The target is the putative pre-16S rRNA nuclease from Chloroflexus aurantiacus.

Target sequence: MNDQIILALDVGERRIGVAISDADARIAAPLTTINAHPPERAIAQIVRLVQERGVSRVVVGLPLTMRGERGPQAEVVQRFADTLSSALSCPVEMFDERLTSVAAEQMLRNLGLKPAKIKAQIDQVAASIILQDYLDARRSNPNRSHELPHSSD

Starting binder: QRYYSEEEAKKYVKKFRKYLEKKGIKFTKKIEKKAYKIMDDIGKVEDPEIAFLVPFVRNFKKLQ

This is the structural model for those sequences.
């Protein structure tokens, strides 16, 4: 049950948006926003969250260009994820993301939130969009949704 | 991160109801029950209003 809790990160220059799933890995919710700098402190905070919440997997959004290509920001995020993976005992997975900040802003505006709250929350909402997309994609892969592929036992 | 009161939870559910009504979607007892379950499952969060309205709005079809 609690081995399905998934954490997702939207890694920005100044801030990292954090989202978390329910225990059944069906619903993603915004959790918090942390400072990206210094990166060692950010990694320590994520490691603590993983331990405290019993997280089984971390998903890191990979910011691709409109053409689906990796740019300079994607390389920075990849390096952060590699360092994080070294500090965790659970797997870290990259997940393609595009325009999640635009989607997050539109969603918060549609909820009627004030501009100051939108600005404060946009990163963790973007992380929740990443996580929800990941969860939905994972569930549409039938025989893989409840077990990892194995060579035959 | 913080827990939220039962009164706060009711406020978030009412806001979700208003959102669905604006879109012409009936707010059923089934949707309401699932919204409360989501809040219980997610638990402690930095901003409960955001943490619960986002999944409600995004996933309302799953709650029907």
């Amino acid at each position: 049950m609690n081995d399905q809790i998934i954490l997702a990160l939207d890694v920005g220059e100044r801030r990292i948006g954090v989202a978390i799933s329910d225990a059944d890995a069906r619903i993603a919710a915004p959790l918090t926003t942390i400072n990206a700098h210094p990166p060692e402190r950010a990694i320590a905070q994520i490691v603590r969250l993983v331990q405290e919440r019993g997280v089984s997997r971390v998903v890191v959004g990979l910011p691709l260009t409109m053409r689906g290509e990796r740019g300079p920001q994607a390389e920075v995020v990849q390096r952060f994820a590699d360092t994080l993976s070294s500090a965790l005992s659970c797997p870290v997975e990259m997940f393609d993301e595009r325009l999640t900040s635009v989607a997050a802003e539109q969603m918060l505006r549609n909820l009627g939130l004030k501009p100051a709250k939108i600005k404060a929350q946009i990163d963790q909402v973007a992380a929740s969009i990443i996580l929800q997309d990941y969860l939905d994609a994972r569930r549409s892969n039938p025989n893989r949704s409840h077990e990892l592929p194995h060579s035959s036992d | 991160q913080r827990y939220y009161s039962e009164e706060e939870a009711k406020k978030y559910v009412k806001k979700f109801r208003k959102y669905l009504e604006k879109k012409g979607i009936k707010f059923t007892k089934k949707i309401e029950k699932k919204a409360y379950k989501i809040m219980d499952d997610i638990g402690k969060v930095e901003d409960p209003e955001i943490a619960f309205l986002v999944p409600f709005v995004r996933n309302f079809k799953k709650l029907q």

Every structure and binding outcome here is computed rather than measured.

## Mutant 1

Problem: Does binding get worse or better on changing the binder's lysine 44 to aspartate, leucine 53 to phenylalanine and proline 55 to tyrosine?

Solution: Far worse, the prediction says. Binder positions 44 and 53 keep their contacts, but Tyr55 loses target Ala29, perhaps because its ring is too large to sit there.

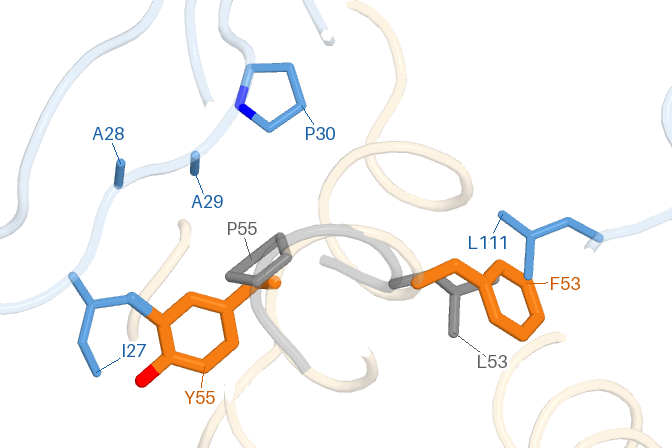
Proline 55 to tyrosine and leucine 53 to phenylalanine (old gray, new orange) near target Ile27, Ala29 and Leu111 (blue). The close-ups each come from a single predicted structure, whose polar contacts are dashed; the text counts only contacts that most of the models share.

## Mutant 2

Problem: Are isoleucine 38 to serine, aspartate 41 to proline and arginine 58 to tyrosine likely to make the binder stickier?

Solution: No, it is predicted to be less sticky. Ser38 only grazes target Ile27, and Tyr58 trades a salt bridge with target Asp133 for a hydrogen bond. Proline may also strain the second helix.

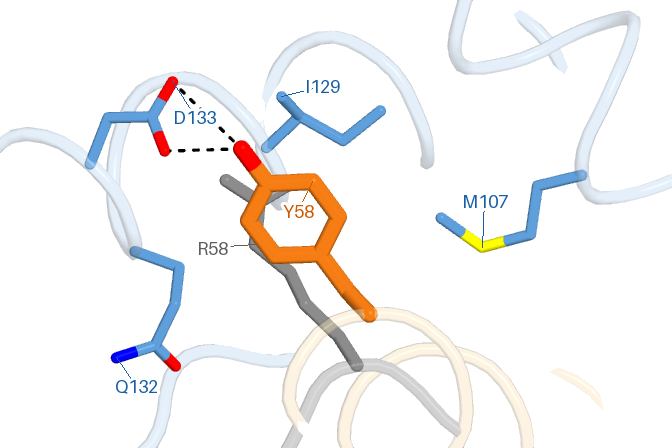
Arginine 58 to tyrosine near target Gln132 and Asp133.

## Mutant 3

Problem: Do tyrosine 19 to glutamate, isoleucine 38 to leucine, glutamate 46 to glutamine and arginine 58 to glutamine destabilize the association?

Solution: No, modelled stability is about the same, so the parent stays. Leu38 still meets target Ile27, and Gln46 keeps the backbone bond to target Leu31. The lost salt bridge to target Asp133 appears dispensable.

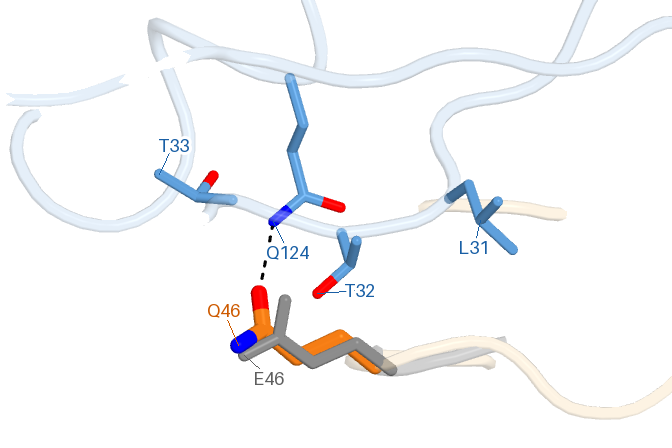
Glutamate 46 to glutamine near target Leu31 and Thr32.

## Mutant 4

Problem: Would isoleucine 38 to methionine, isoleucine 42 to threonine, glutamate 46 to lysine and asparagine 59 to aspartate raise or lower binding?

Solution: They are expected to lower it greatly. Four interface residues change together and no reliable pose emerges, so contacts cannot identify the cause.

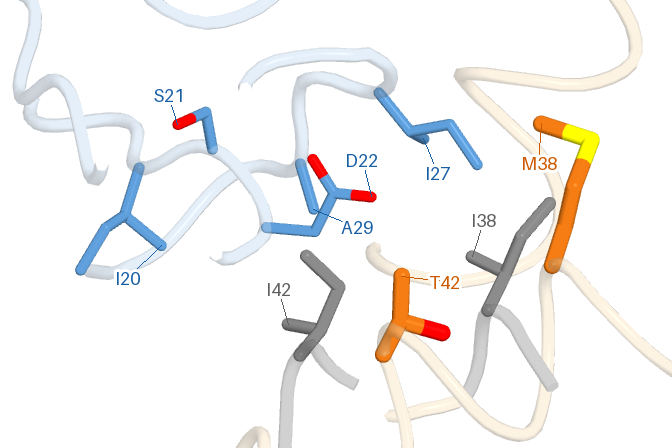
Isoleucine 42 to threonine and isoleucine 38 to methionine near target Asp22 and Ile27.

## Mutant 5

Problem: Would the binder bind better or worse after lysine 15 to arginine, aspartate 41 to glycine, proline 55 to arginine and arginine 58 to isoleucine?

Solution: Much worse, as modelled. Arg55 loses target Ala29, as tyrosine does, again suggesting limited room. Ile58 gives up target Ile129 and Asp133.

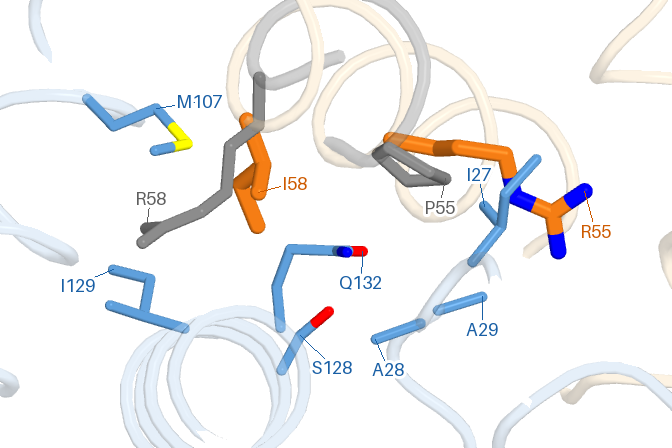
Arginine 58 to isoleucine and proline 55 to arginine near target Ile27 and Gln132.

## Mutant 6

Problem: Does binding get worse or better with phenylalanine 27 to valine, aspartate 40 to asparagine and proline 55 to alanine?

Solution: Better, by prediction, and this mutant becomes the parent. Of the three, only Ala55 steadily touches the target, keeping its Ala29 but leaving its Ile27. Alanine may suit the third helix better than proline, though its effect is not isolated.

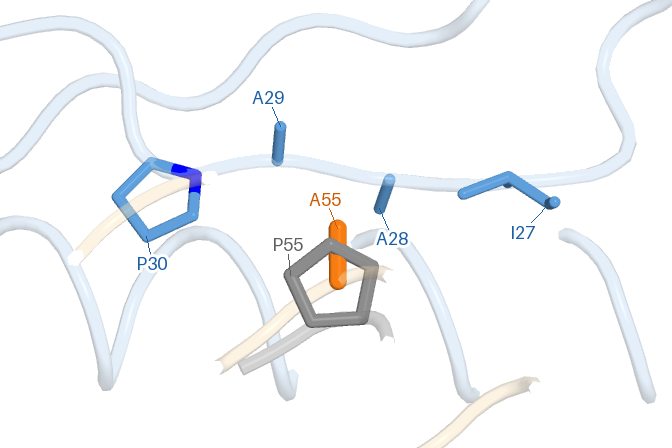
Proline 55 to alanine near target Ile27 and Ala29.

## Mutant 7

Problem: Are isoleucine 42 to valine, lysine 44 to threonine, aspartate 47 to glutamate and alanine 55 to proline likely to make the binder stickier?

Solution: No, it is computed to be less sticky. Val42 and Pro55 both lose target Ala29, a plausible cause, since Thr44 keeps its backbone bond and Glu47 its salt bridge to target Lys117.

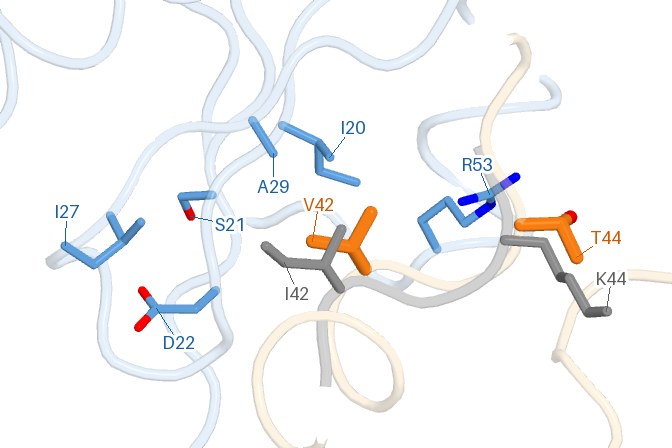
Isoleucine 42 to valine and lysine 44 to threonine near target Ile20 and Arg53.

## Mutant 8

Problem: Do aspartate 41 to arginine, isoleucine 42 to tyrosine, asparagine 59 to leucine and lysine 62 to serine make the association less stable?

Solution: Yes, predicted stability falls sharply. Arg41 pairs with target Asp22 and Tyr42 spreads over more surface, but Leu59 cannot hydrogen-bond to target Gln132, and Ser62 loses the bridge to target Asp136.

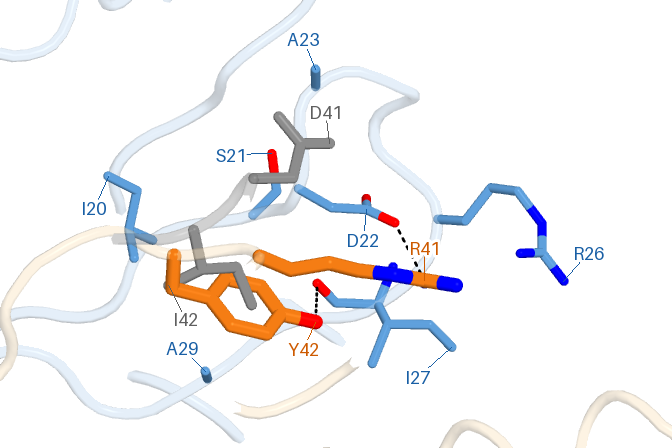
Isoleucine 42 to tyrosine and aspartate 41 to arginine near target Asp22 and Ile27.

## Mutant 9

Problem: Relative to the parent, would isoleucine 42 to leucine, valine 45 to proline, valine 54 to leucine and lysine 62 to serine raise or lower binding?

Solution: Neither; predicted binding is similar and the parent stays. The hydrophobic swaps retain target Ala29, Leu31 and Val125. Losing the bridge to target Asp136 seems tolerable here.

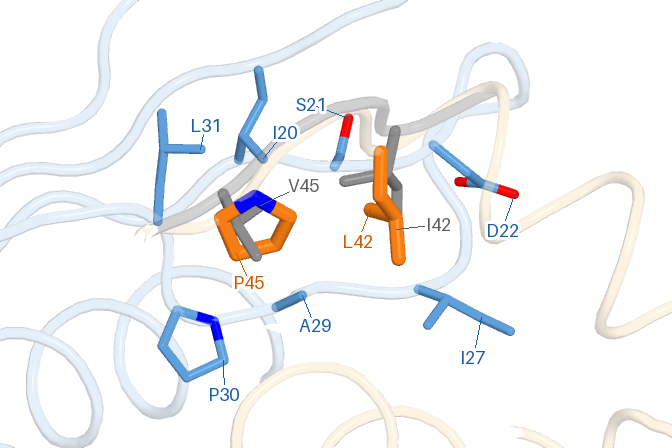
Isoleucine 42 to leucine and valine 45 to proline near target Ala29 and Leu31.

## Mutant 10

Problem: Would binding be better or worse after isoleucine 38 to asparagine, lysine 44 to arginine, glutamate 46 to leucine and asparagine 59 to methionine?

Solution: Far worse in the prediction, with no dependable pose. Nonpolar Leu46 and Met59 presumably forfeit the parent's side-chain hydrogen bonds to target Thr32 and Gln132.

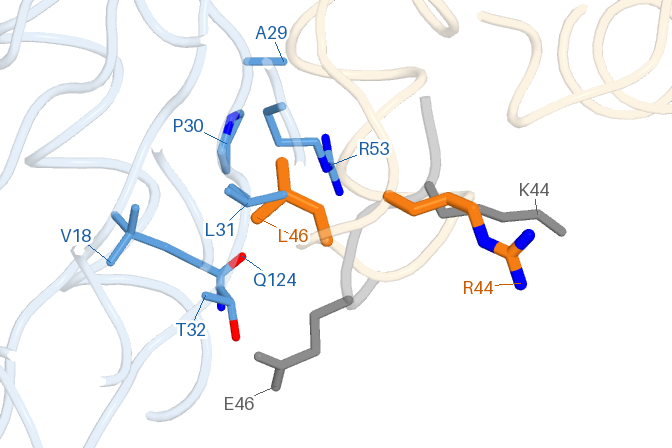
Glutamate 46 to leucine and lysine 44 to arginine, overlaid on the parent's pose near target Thr32 and Arg53.

## Mutant 11

Problem: Does binding get worse or better with glutamate 46 to phenylalanine, isoleucine 50 to tyrosine, valine 57 to phenylalanine and asparagine 59 to serine?

Solution: Much worse, as computed. The binder's placement is uncertain, so crowding by three new rings is only a guess.

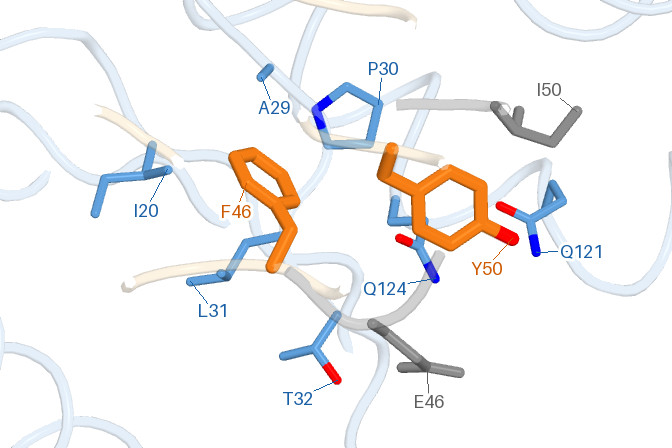
Glutamate 46 to phenylalanine and isoleucine 50 to tyrosine, overlaid on the parent's pose near target Thr32 and Gln121.

## Mutant 12

Problem: Are arginine 2 to asparagine, isoleucine 38 to glutamine and lysine 62 to histidine likely to make the binder stickier?

Solution: No, less sticky is the prediction. His62 leaves target Asp136 for target Ile27. Mutant 9 tolerates losing that bridge, so polar Gln38 against the target's hydrophobic Ile27 may contribute.

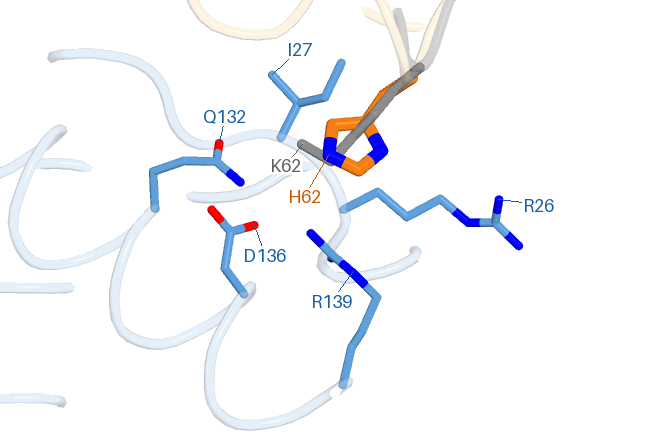
Lysine 62 to histidine near target Ile27 and Asp136.

## Mutant 13

Problem: Do lysine 44 to histidine, glutamate 46 to aspartate, arginine 58 to threonine and leucine 63 to glutamine destabilize the association?

Solution: Yes, the modelled association is less stable. Shorter side chains may lack reach: Asp46 loses target Thr33, and Thr58 loses target Ile129 and Asp133.

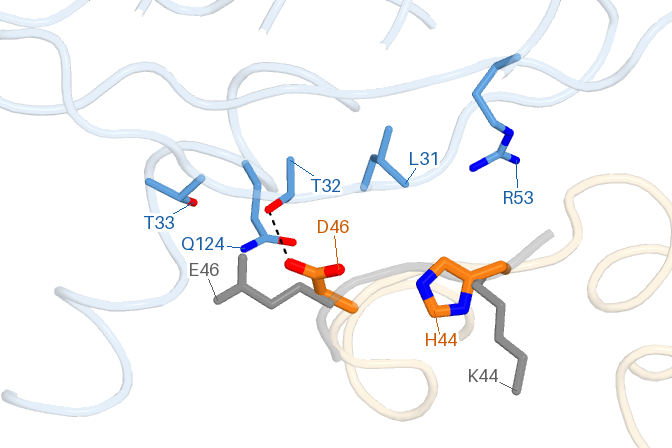
Glutamate 46 to aspartate and lysine 44 to histidine near target Thr33 and Arg53.

## Mutant 14

Problem: Would aspartate 41 to isoleucine, valine 45 to glutamine, alanine 55 to leucine and lysine 62 to tyrosine raise or lower binding?

Solution: They are predicted to lower it steeply. Leu55 loses target Ala29, like the other bulky residues tried there. New hydrogen bonds from Tyr62 to target Asp136 and Arg139 apparently cannot compensate.

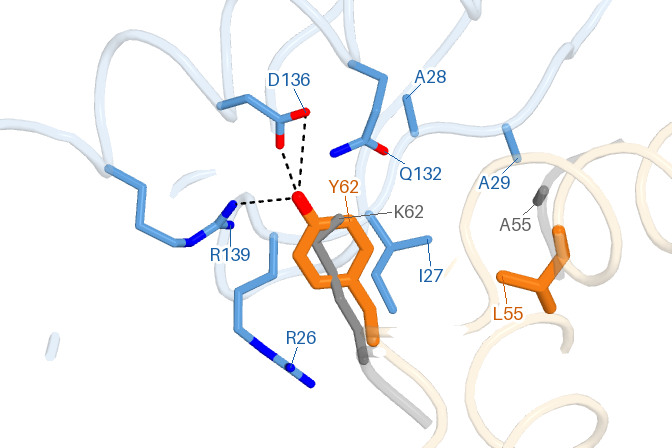
Lysine 62 to tyrosine and alanine 55 to leucine near target Ala29 and Asp136.

## Mutant 15

Problem: Would the binder bind better or worse after glutamate 46 to lysine, isoleucine 50 to tyrosine and arginine 58 to leucine?

Solution: Far worse, as modelled. Lys46 keeps its backbone pairing but loses hydrogen bonds to target Thr32 and Thr33. Tyr50 leaves target Leu113, and Leu58 cannot bridge to target Asp133.

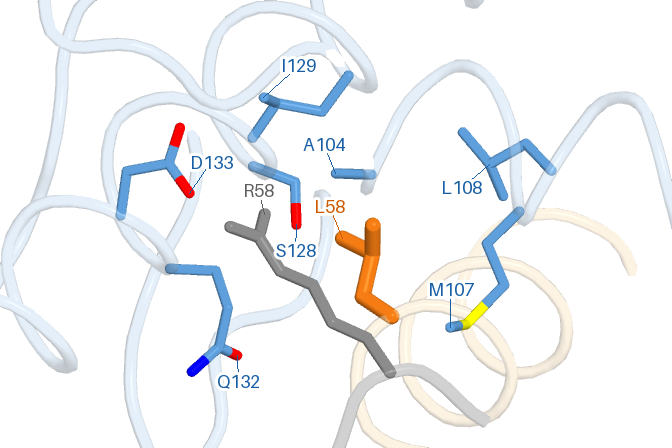
Arginine 58 to leucine near target Ile129 and Asp133.

## Mutant 16

Problem: Does binding get worse or better with tyrosine 19 to phenylalanine, isoleucine 38 to threonine and arginine 58 to lysine?

Solution: Neither, by prediction, so the parent stays. Phe19 and Thr38 retain target Leu111 and Ile27 respectively. Lys58 keeps only target Gln132, suggesting that a long polar side chain can suffice.

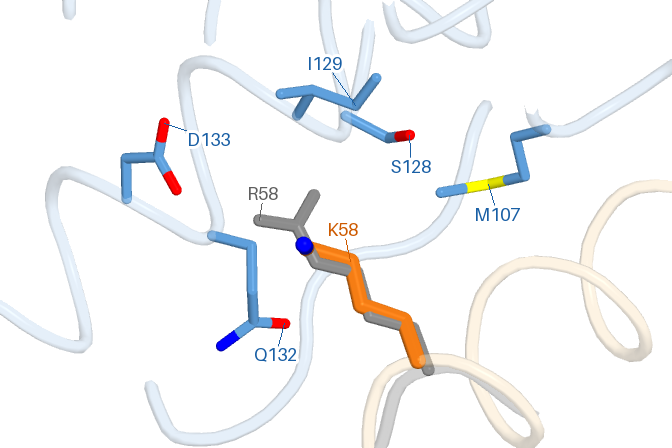
Arginine 58 to lysine near target Gln132 and Asp133.

## Mutant 17

Problem: Are lysine 14 to glutamate, isoleucine 25 to lysine, methionine 39 to isoleucine and lysine 44 to tyrosine likely to make the binder stickier?

Solution: Yes, it is predicted to be stickier and becomes the parent. Tyr44 keeps the backbone bond to target Arg53, and the other three make no lasting target contact. The contacts do not explain the gain.

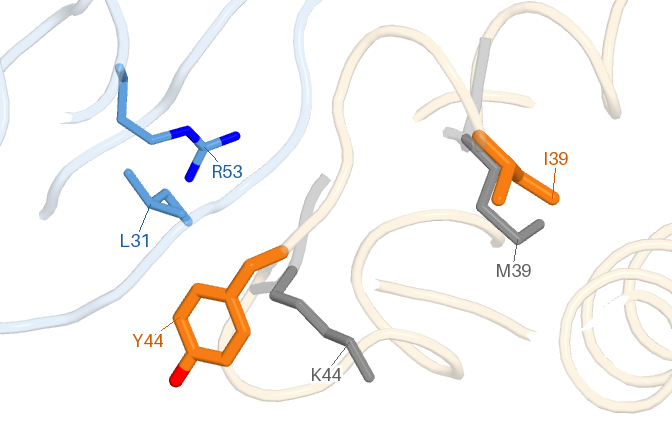
Lysine 44 to tyrosine and methionine 39 to isoleucine, with target Leu31 and Arg53.

## Mutant 18

Problem: Do isoleucine 42 to methionine, valine 54 to leucine and asparagine 59 to lysine make the association less stable?

Solution: Yes, computed stability drops greatly. Lys59 loses the hydrogen bond to target Gln132, and Met42 reaches target Ala29 while binder Ala55 loses it. Leu54, tolerated in mutant 9, seems a less likely cause.

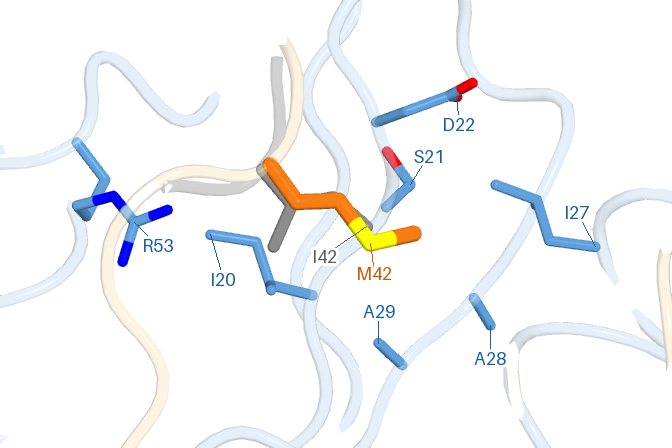
Isoleucine 42 to methionine near target Ile27 and Ala29.

## What the target wants

Mutant 17 is the best overall, with predicted binding far better than the start. It carries its own four mutations and the three from mutant 6.

Final binder: QRYYSEEEAKKYVEKFRKYLEKKGKKVTKKIEKKAYKIINDIGYVEDPEIAFLVAFVRNFKKLQ

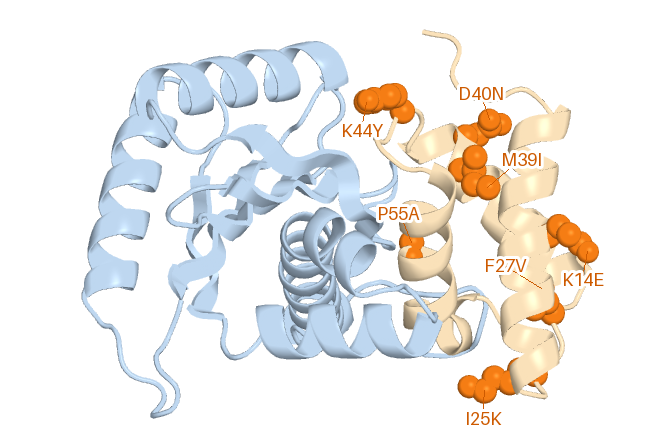
The final complex, target pale blue and binder pale orange, with mutated side chains as orange spheres.

Because mutations come in groups, each preference is an inference. In the binder's third helix, the predictions favor small Ala55 against target Ala29, Asn59 hydrogen-bonded to target Gln132, and a long polar residue at 58 (arginine, lysine or glutamine). Aliphatic residues at 50 and 54 cover target Leu113, Pro30 and Val125.

In the preceding helix and loop, they favor Ile38, or leucine or threonine, against target Ile27, along with isoleucine or leucine at 42. Glutamate or glutamine suits 46, whose backbone pairs with target Leu31.

The predictions disfavor bulk at binder position 55, replacing Asn59, tyrosine at 50, and hydrophobic or positive residues at 46. Each appears only in mutants that fare far worse.